# A minibinder for a Bdellovibrionales DUF1844 domain-containing protein

Target sequence: MDNQSLPANLSTLIMSLASSATVSMGISPHPETEKTEVNKKMAEFNIDLLLTIKEKTTNNLTQEESKLLDTVISQLQTQFIQI

Starting binder: SPVTKEELEELAAEAEAVGLGEVFEEFIRSLIRYIDENREGELSDSEIRFFYTTAANIVRSKRRRLRNQ

Structure prediction before any mutation:
């Protein structure tokens, strides 16, 4: 059991895209370079991927999955308009 | 420096307190299990910090919004 990856589930996908957006917004340092830089195009791209997931999963998520996705999108959009 | 289990446990408690929901909390717990069980897995320390920092930003932003309601 020692070599488990993170589970390949919806929450991991959402958090991966959220992480990329957060780094691109300059809120968190890049995990490889440890530098903090703003790339608005990449931040918007990752937020748009999350919005696409929301559109394509309409009426197909559990309430808790929808709560995660909606919370993540809302927080990232709020932060995005401030950069 | 690597994210510790204690940091993740604290974050999970904060997430519960602000009502982020069970799927979000389970994501944090999956990170805890990964650290606990997998010393040489495919995720580097920086990738785990990548996820931690993102989750922490969401938790702390939610807490700030609740204070300002």
């Amino acid at each position: 059991m020692d070599n488990q990856s993170l589970p390949a589930n919806l929450s991991t996908l959402i958090m991966s895209l959220a992480s990329s957006a957060t780094v691109s917004m300059g809120i968190s340092p890049h995990p490889e370079t440890e530098k903090t830089e703003v790339n608005k195009k990449m931040a918007e791209f990752n937020i748009d991927l999350l919005l696409t997931i929301k559109e394509k999963t309409t009426n197909n998520l559990t309430q808790e999955e929808s709560k995660l996705l909606d919370t993540v999108i809302s927080q990232l959009q709020t932060q995005f308009i401030q950069i | 420096s690597p994210v510790t289990k204690e940091e993740l446990e604290e974050l999970a408690a904060e997430a519960e307190a602000v009502g982020l929901g069970e799927v979000f909390e389970e994501f944090i717990r999956s990170l805890i299990r990964y650290i606990d069980e997998n010393r040489e897995g495919e995720l580097s320390d920086s990738e785990i910090r990548f996820f931690y920092t993102t989750a922490a930003n969401i938790v702390r932003s939610k807490r700030r919004r609740l204070r300002n309601q």

All structures and binding outcomes here were computed, and none was measured.

## Binder helices 2 and 3

Round 1 made the binder mutations V23A+N57K. V23, in helix 2, had packed against target E64, E65 and L68, while N57, in helix 3, hydrogen-bonded to target Q79. As a result of the pair, predicted affinity was lost. The shorter A23 no longer reached target E65, and K57 traded its hydrogen bond for contact with target I27. Either loss could have mattered.

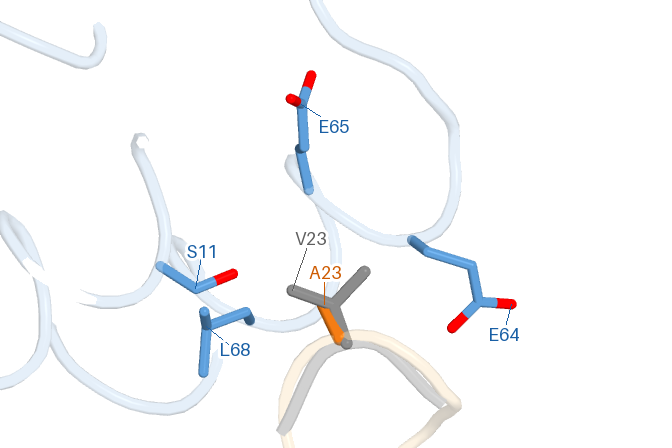
V23A beside target S11, E64, E65 and L68, with the old side chain gray, the new one orange and target residues blue. Only one of the repeated predictions is pictured each time, with dashes for its possible hydrogen bonds; the description keeps to bonds found in a majority of the models.

Round 2 tried E37Q+E42R+F50Q. In the binder's loop, E37 had grazed target Q4 and E42 had hydrogen-bonded to target S5; F50, in helix 3, lay against target S19, S20, V23 and P31. The mutations severely compromised predicted affinity. No reliable complex emerged, so the cause could not be traced.

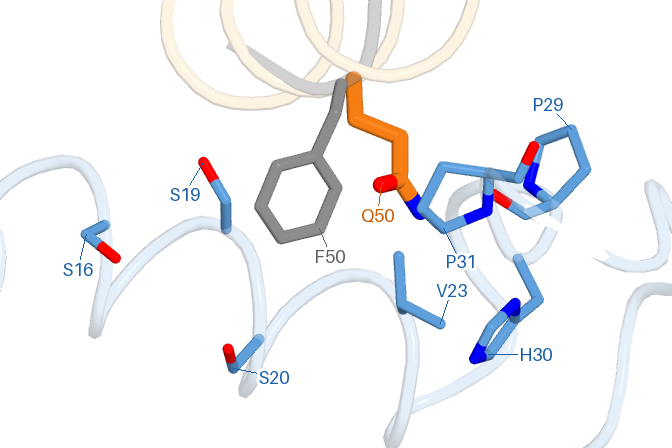
F50Q overlaid on the parent's pose, near target S19, S20, V23 and P31.

Round 3 tested V23E+Y34Q in helix 2, where V23 met target E64, E65 and L68, and Y34 rested on target Q4 and S5. Set against the parent, the variant was predicted to bind tighter, and it became the new parent. E23 kept the packing and added a hydrogen bond to target S11, while Q34 bonded to the backbone of target S5. These polar links may have outweighed placing an acid near target E65.

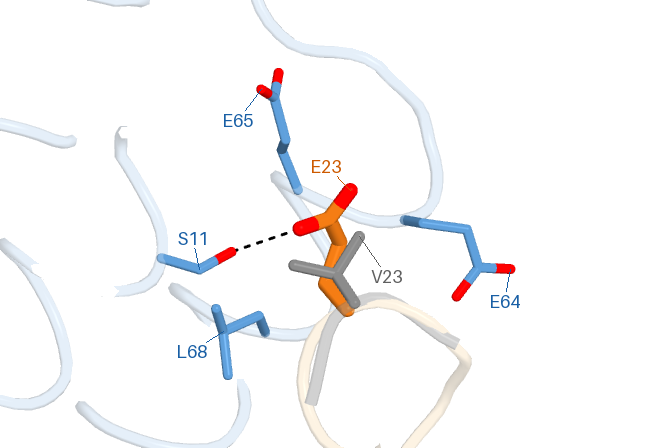
V23E among target S11, E64, E65 and L68.

Round 4 combined G21Y+F27L+I58T. Loop residue G21 had brushed target E64 and K67, F27 in helix 2 covered target T12 and M15, and I58 in helix 3 lightly touched target M15, V72 and Q75. The variant was expected to bind far less avidly than the parent. Its placement was uncertain; shrinking the hydrophobic side chains around target M15 was one possible cause.

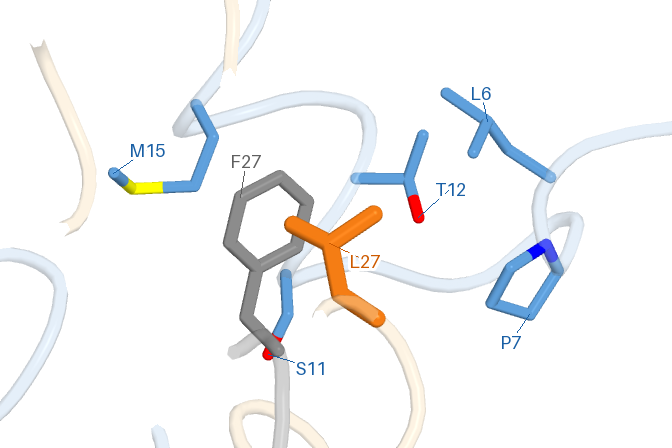
F27L near target S11, T12 and M15.

## The surface from target S19 to Q79

Round 5 introduced S46K+T54L in helix 3. S46 had skimmed target P31, and T54 packed on target A18 and S19, hydrogen-bonding to the latter. In terms of predicted binding, this was neither a gain nor a loss, and the parent stayed. K46 formed a salt bridge with target E34, and L54 reached target M15 but could not bond to S19. Gains and losses may have cancelled.

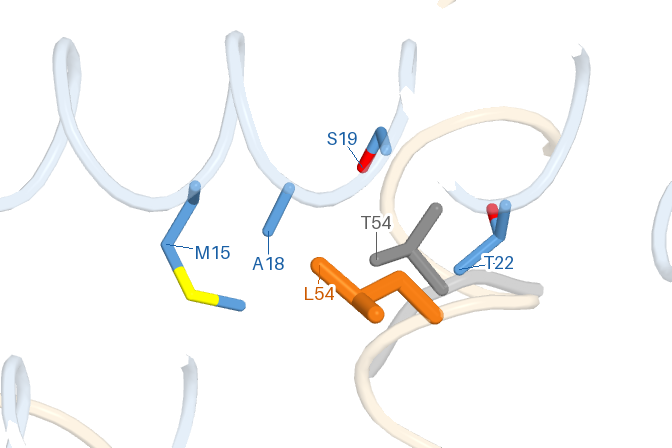
T54L beside target M15, A18, S19 and T22.

Round 6 paired G21R+Q34L. G21 sat at the edge of target E64 and K67, and Q34 bonded to the backbone of target S5. Much predicted affinity was lost as a result, and the model found no convincing arrangement. Leucine cannot make that side-chain bond, and replacing glycine may have strained the loop, as it might have in round 4.

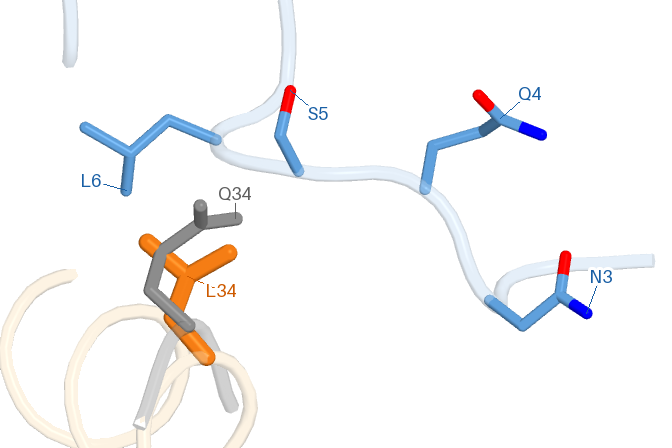
Q34L alongside target N3, Q4, S5 and L6.

Round 7 made F24V+F27I+T54F. The helix 2 phenylalanines had flanked target M15, with F24 also on L68 and F27 on T12; T54 bonded to target S19. The mutations sharply reduced expected affinity, leaving no trustworthy pose. Removing both rings probably uncovered the hydrophobic patch, though the bulky F54 could also have interfered.

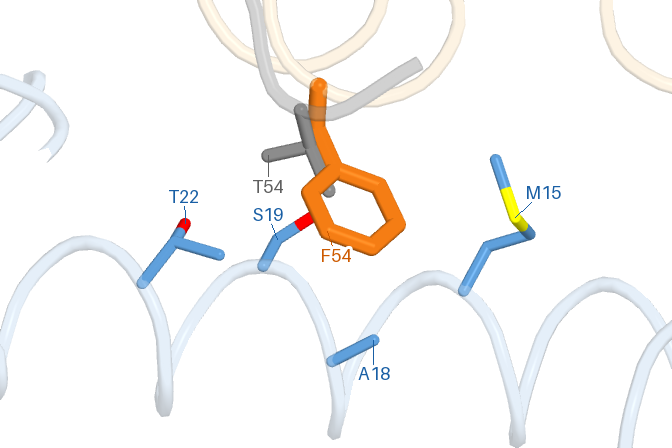
T54F near target M15, A18, S19 and T22.

Round 8 tried F50Q+S61I in helix 3. F50 had packed on target S19, V23 and P31, and S61 hydrogen-bonded to target Q79. Compared with the parent, the variant was predicted to bind tighter and was carried forward. Q50 bonded to target S19 while still touching P31, and I61 lay across target Q75, T78 and Q79. An amide plausibly suited the serine hydroxyl, and isoleucine the carbon portions of those polar side chains. F50Q alone was therefore unlikely to explain round 2.

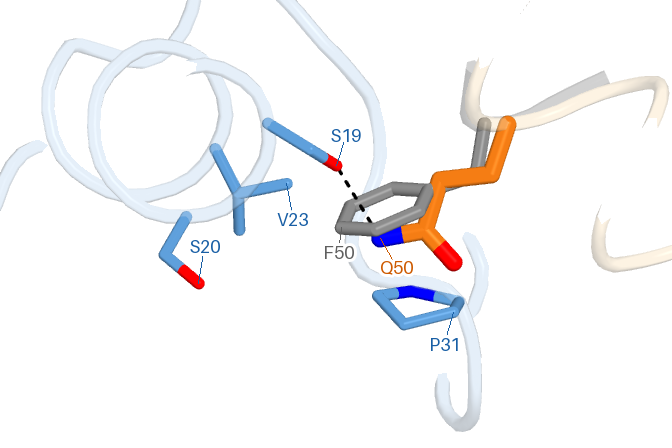
F50Q with target S19, S20, V23 and P31.

Round 9 tested E40K+A55V+I58M. Loop residue E40 had no stable partner; in helix 3, A55 grazed target M15 and I58 packed on target M15, V72 and Q75. The variant was predicted to bind less avidly than the parent. K40 found no partner either, V55 still only grazed target M15, and M58 left M15 for L76. The larger valine may have crowded the methionine aside.

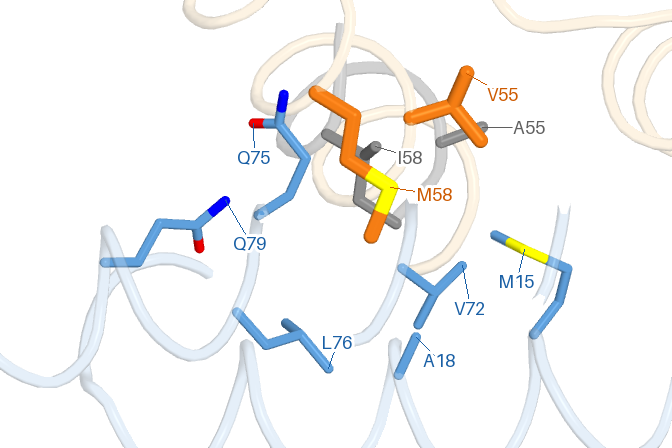
I58M and A55V near target M15, V72, Q75 and L76.

## Around target S11 and M15

Round 10 made E23S+R64H. E23 had bonded to target S11 and packed on target E64, E65 and L68, while binder R64, in helix 3, bonded to target Q79 and Q82. For predicted binding, this was a step backward. S23 retained only target L68, and H64 made no lasting contact. Both replacements were probably too short to reach the old partners.

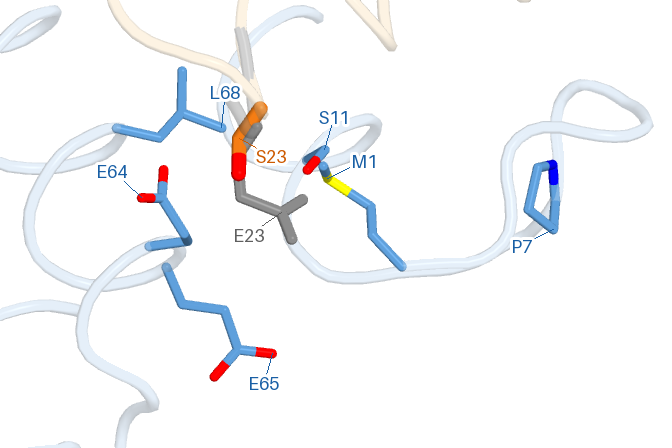
E23S near target S11, E64, E65 and L68.

Round 11 tried F27Q+R64K. F27 had covered target S11, T12 and M15, and R64 bonded to target Q79 and Q82. With these mutations, computed affinity fell steeply. The binder shifted: Q27 bonded to target S11 but left T12 and M15, E23 lost its own bond to S11, and K64 only brushed the target glutamines. A polar contact apparently made a poor substitute for the ring's packing, although the lysine may have contributed.

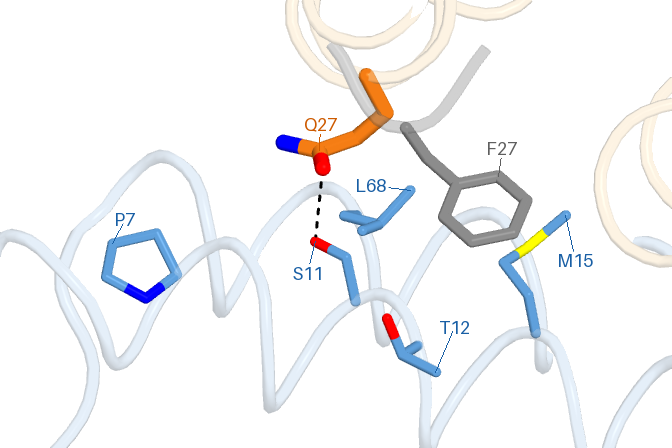
F27Q among target P7, S11, T12, M15 and L68.

Round 12 combined Q50E+T54I, replacing both binder residues that hydrogen-bonded to target S19. The mutations badly compromised modelled affinity, and no dependable complex was found. Since leucine at 54 had been tolerated in round 5, the new charge at 50 or isoleucine's branched shape seemed likelier causes than hydrophobicity itself.

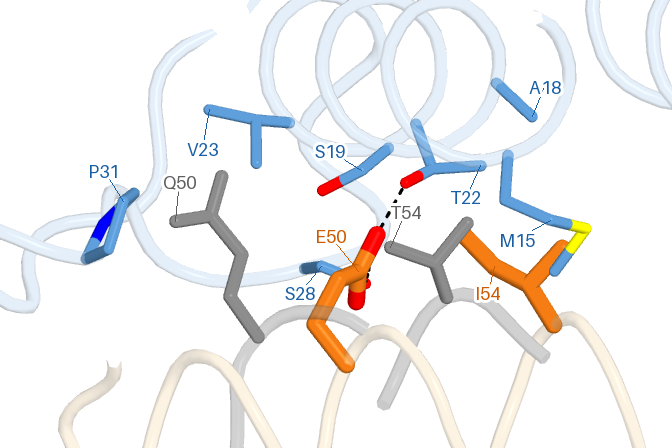
T54I and Q50E near target A18, S19, V23 and P31.

Round 13 introduced S30M+S46A, in helices 2 and 3, where neither serine held a steady contact. Variant and parent were predicted to bind about the same, so the parent was kept. M30 just reached target T12 and A46 stayed clear, suggesting that both positions were peripheral.

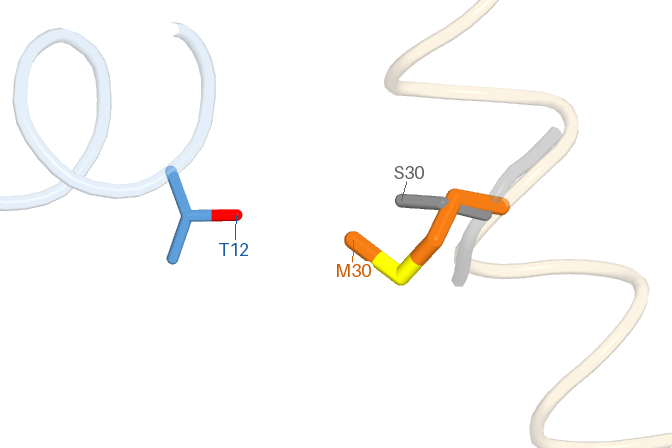
S30M beside target T12.

Round 14 tested F27H+Q50L. F27 lay on target S11, T12 and M15, and Q50 bonded to target S19 and touched P31. The variant was expected to bind much less avidly than the parent and could not be placed with confidence. Histidine's smaller, polar ring may have covered target M15 poorly. Leucine also gave up the S19 bond, although earlier parents had managed with phenylalanine there.

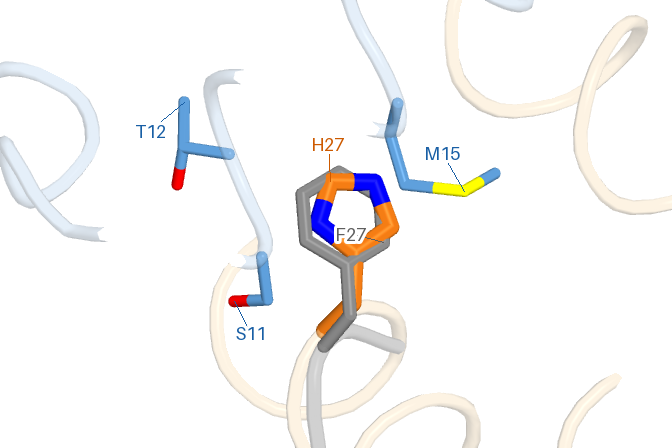
F27H near target S11, T12 and M15.

## Helix 3 and the interface rim

Round 15 made E40K+I58M+K62Q. E40 lacked a steady partner, I58 packed on target M15, V72 and Q75, and K62, in helix 3, rested on target Q75. In predicted binding this was an improvement, and the variant became the parent. K40 brushed target Q4, M58 kept the packing and added a backbone hydrogen bond to target Q75, and Q62 also bonded to Q75. Round 9 had shared E40K+I58M, so the difference lay in adding K62Q, keeping A55, or both.

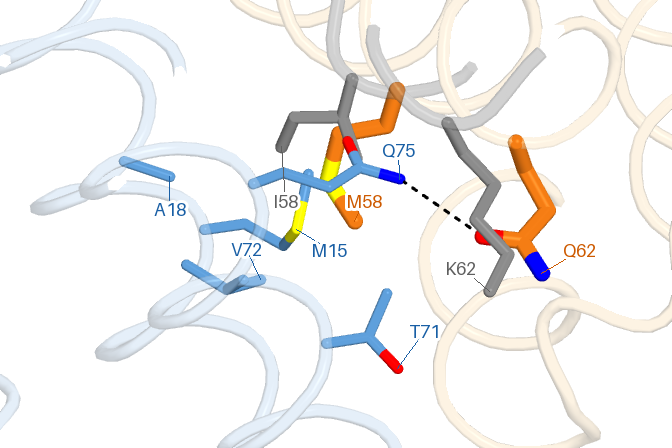
I58M and K62Q with target M15, V72 and Q75.

Round 16 tried L31I+E37D+Q50N. L31, in helix 2, had grazed target L6, E37 packed on target Q4, and Q50 bonded to target S19 while packing on V23 and P31. As a result of the three, a great deal of predicted affinity was lost. I31 changed little, D37 only skimmed target N3, and N50 bonded to target S28 instead. T54 lost its S19 bond too, so the shorter amide may have unsettled the whole patch.

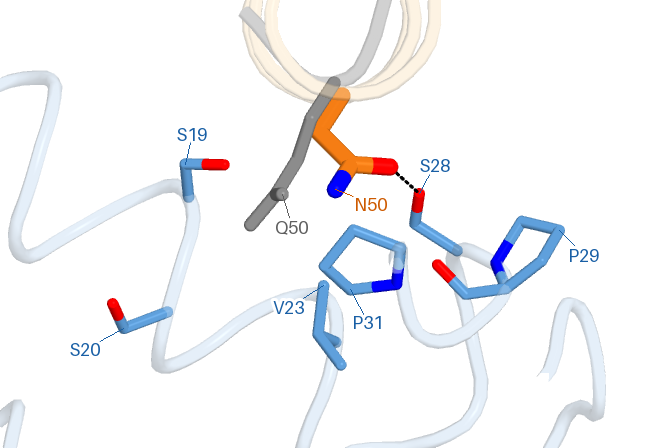
Q50N near target S19, V23, S28 and P31.

Round 17 combined G19K+E37S+T54V. Loop residue G19 had bonded through its backbone to target K67, E37 touched target Q4, and T54 bonded to target S19. The mutations greatly weakened expected affinity. K19 and S37 kept their contacts, while V54 packed on target A18 and S19 without the hydrogen bond, and binder Q62 lost its bond to target Q75. Valine lacked both threonine's hydroxyl and leucine's reach, which may partly explain so large a drop.

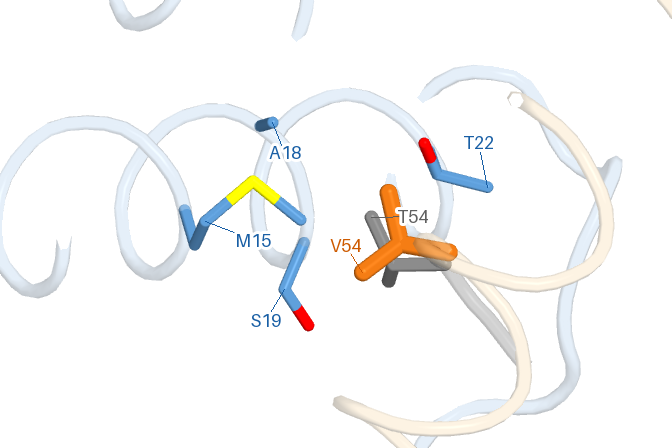
T54V beside target M15, A18, S19 and T22.

Round 18 tested N57K+R65E in helix 3. N57 had lightly touched target I27 and Q75, and binder R65 bonded to target S74 and T78 while packing on Q75. Against the parent, the variant was predicted to bind far more weakly, with no credible pose. Glutamate could not donate arginine's hydrogen bonds, but N57K had also featured in round 1's decline.

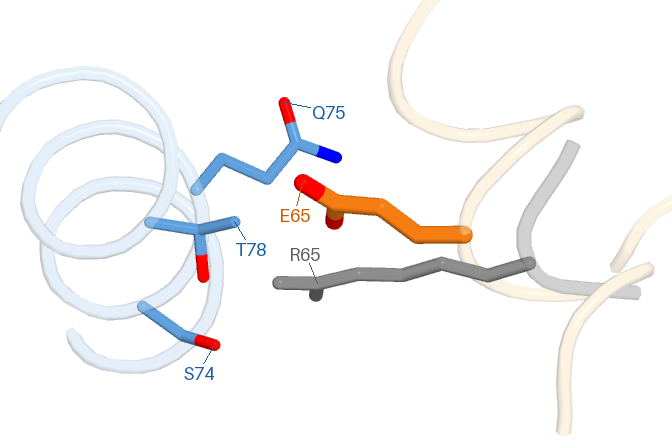
R65E overlaid on the parent's pose, near target S74, Q75 and T78.

Round 19 made E22D+L43E. E22, in helix 2, had packed on target E64 and bonded to it through the backbone, and loop residue L43 touched target L6. The variant was expected to bind about as well as the parent, which was retained. D22 kept both interactions despite nearby like charge. E43 let go of target L6, but binder L31 packed there, perhaps compensating.

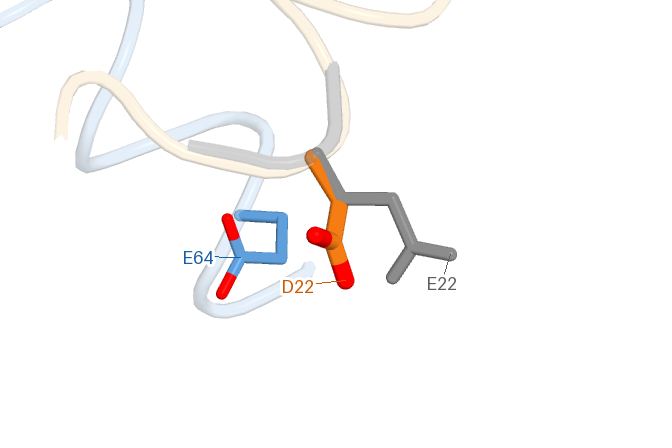
E22D beside target E64.

## The whole interface

The best design came from round 15, carried V23E+Y34Q+E40K+F50Q+I58M+S61I+K62Q, and was predicted to bind far better than the start.

Final binder: SPVTKEELEELAAEAEAVGLGEEFEEFIRSLIRQIDENRKGELSDSEIRQFYTTAANMVRIQRRRLRNQ

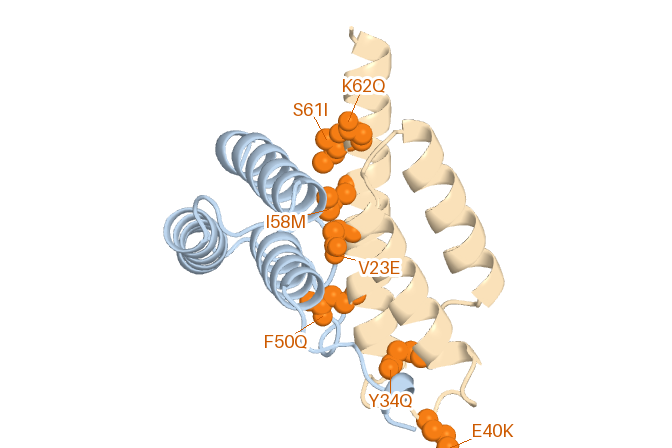
The final complex, with the target pale blue, the binder pale orange and side chains that differ from the start as orange spheres.

Although mutations always came in groups, the predictions favored a hydrophobic center, with binder F24, F27, F51 and M58 around target M15. Around it they favored polar side chains of suitable reach: E23 for target S11, Q34 for the backbone near target Q4 and S5, Q50 and T54 for target S19, and Q62 and R65 for target S74, Q75 and T78. Binder I61 added nonpolar packing on target Q75 and Q79, while positions 22, 30, 43 and 46 tolerated the changes tried.

The predictions disfavored variants that replaced F27 or G21, put alanine or serine at 23, swapped Q50 for asparagine, glutamate or leucine, or placed valine, isoleucine or phenylalanine at 54. Lysine at 57 and the loss of either arginine at 64 or 65 also appeared only in designs expected to bind more weakly.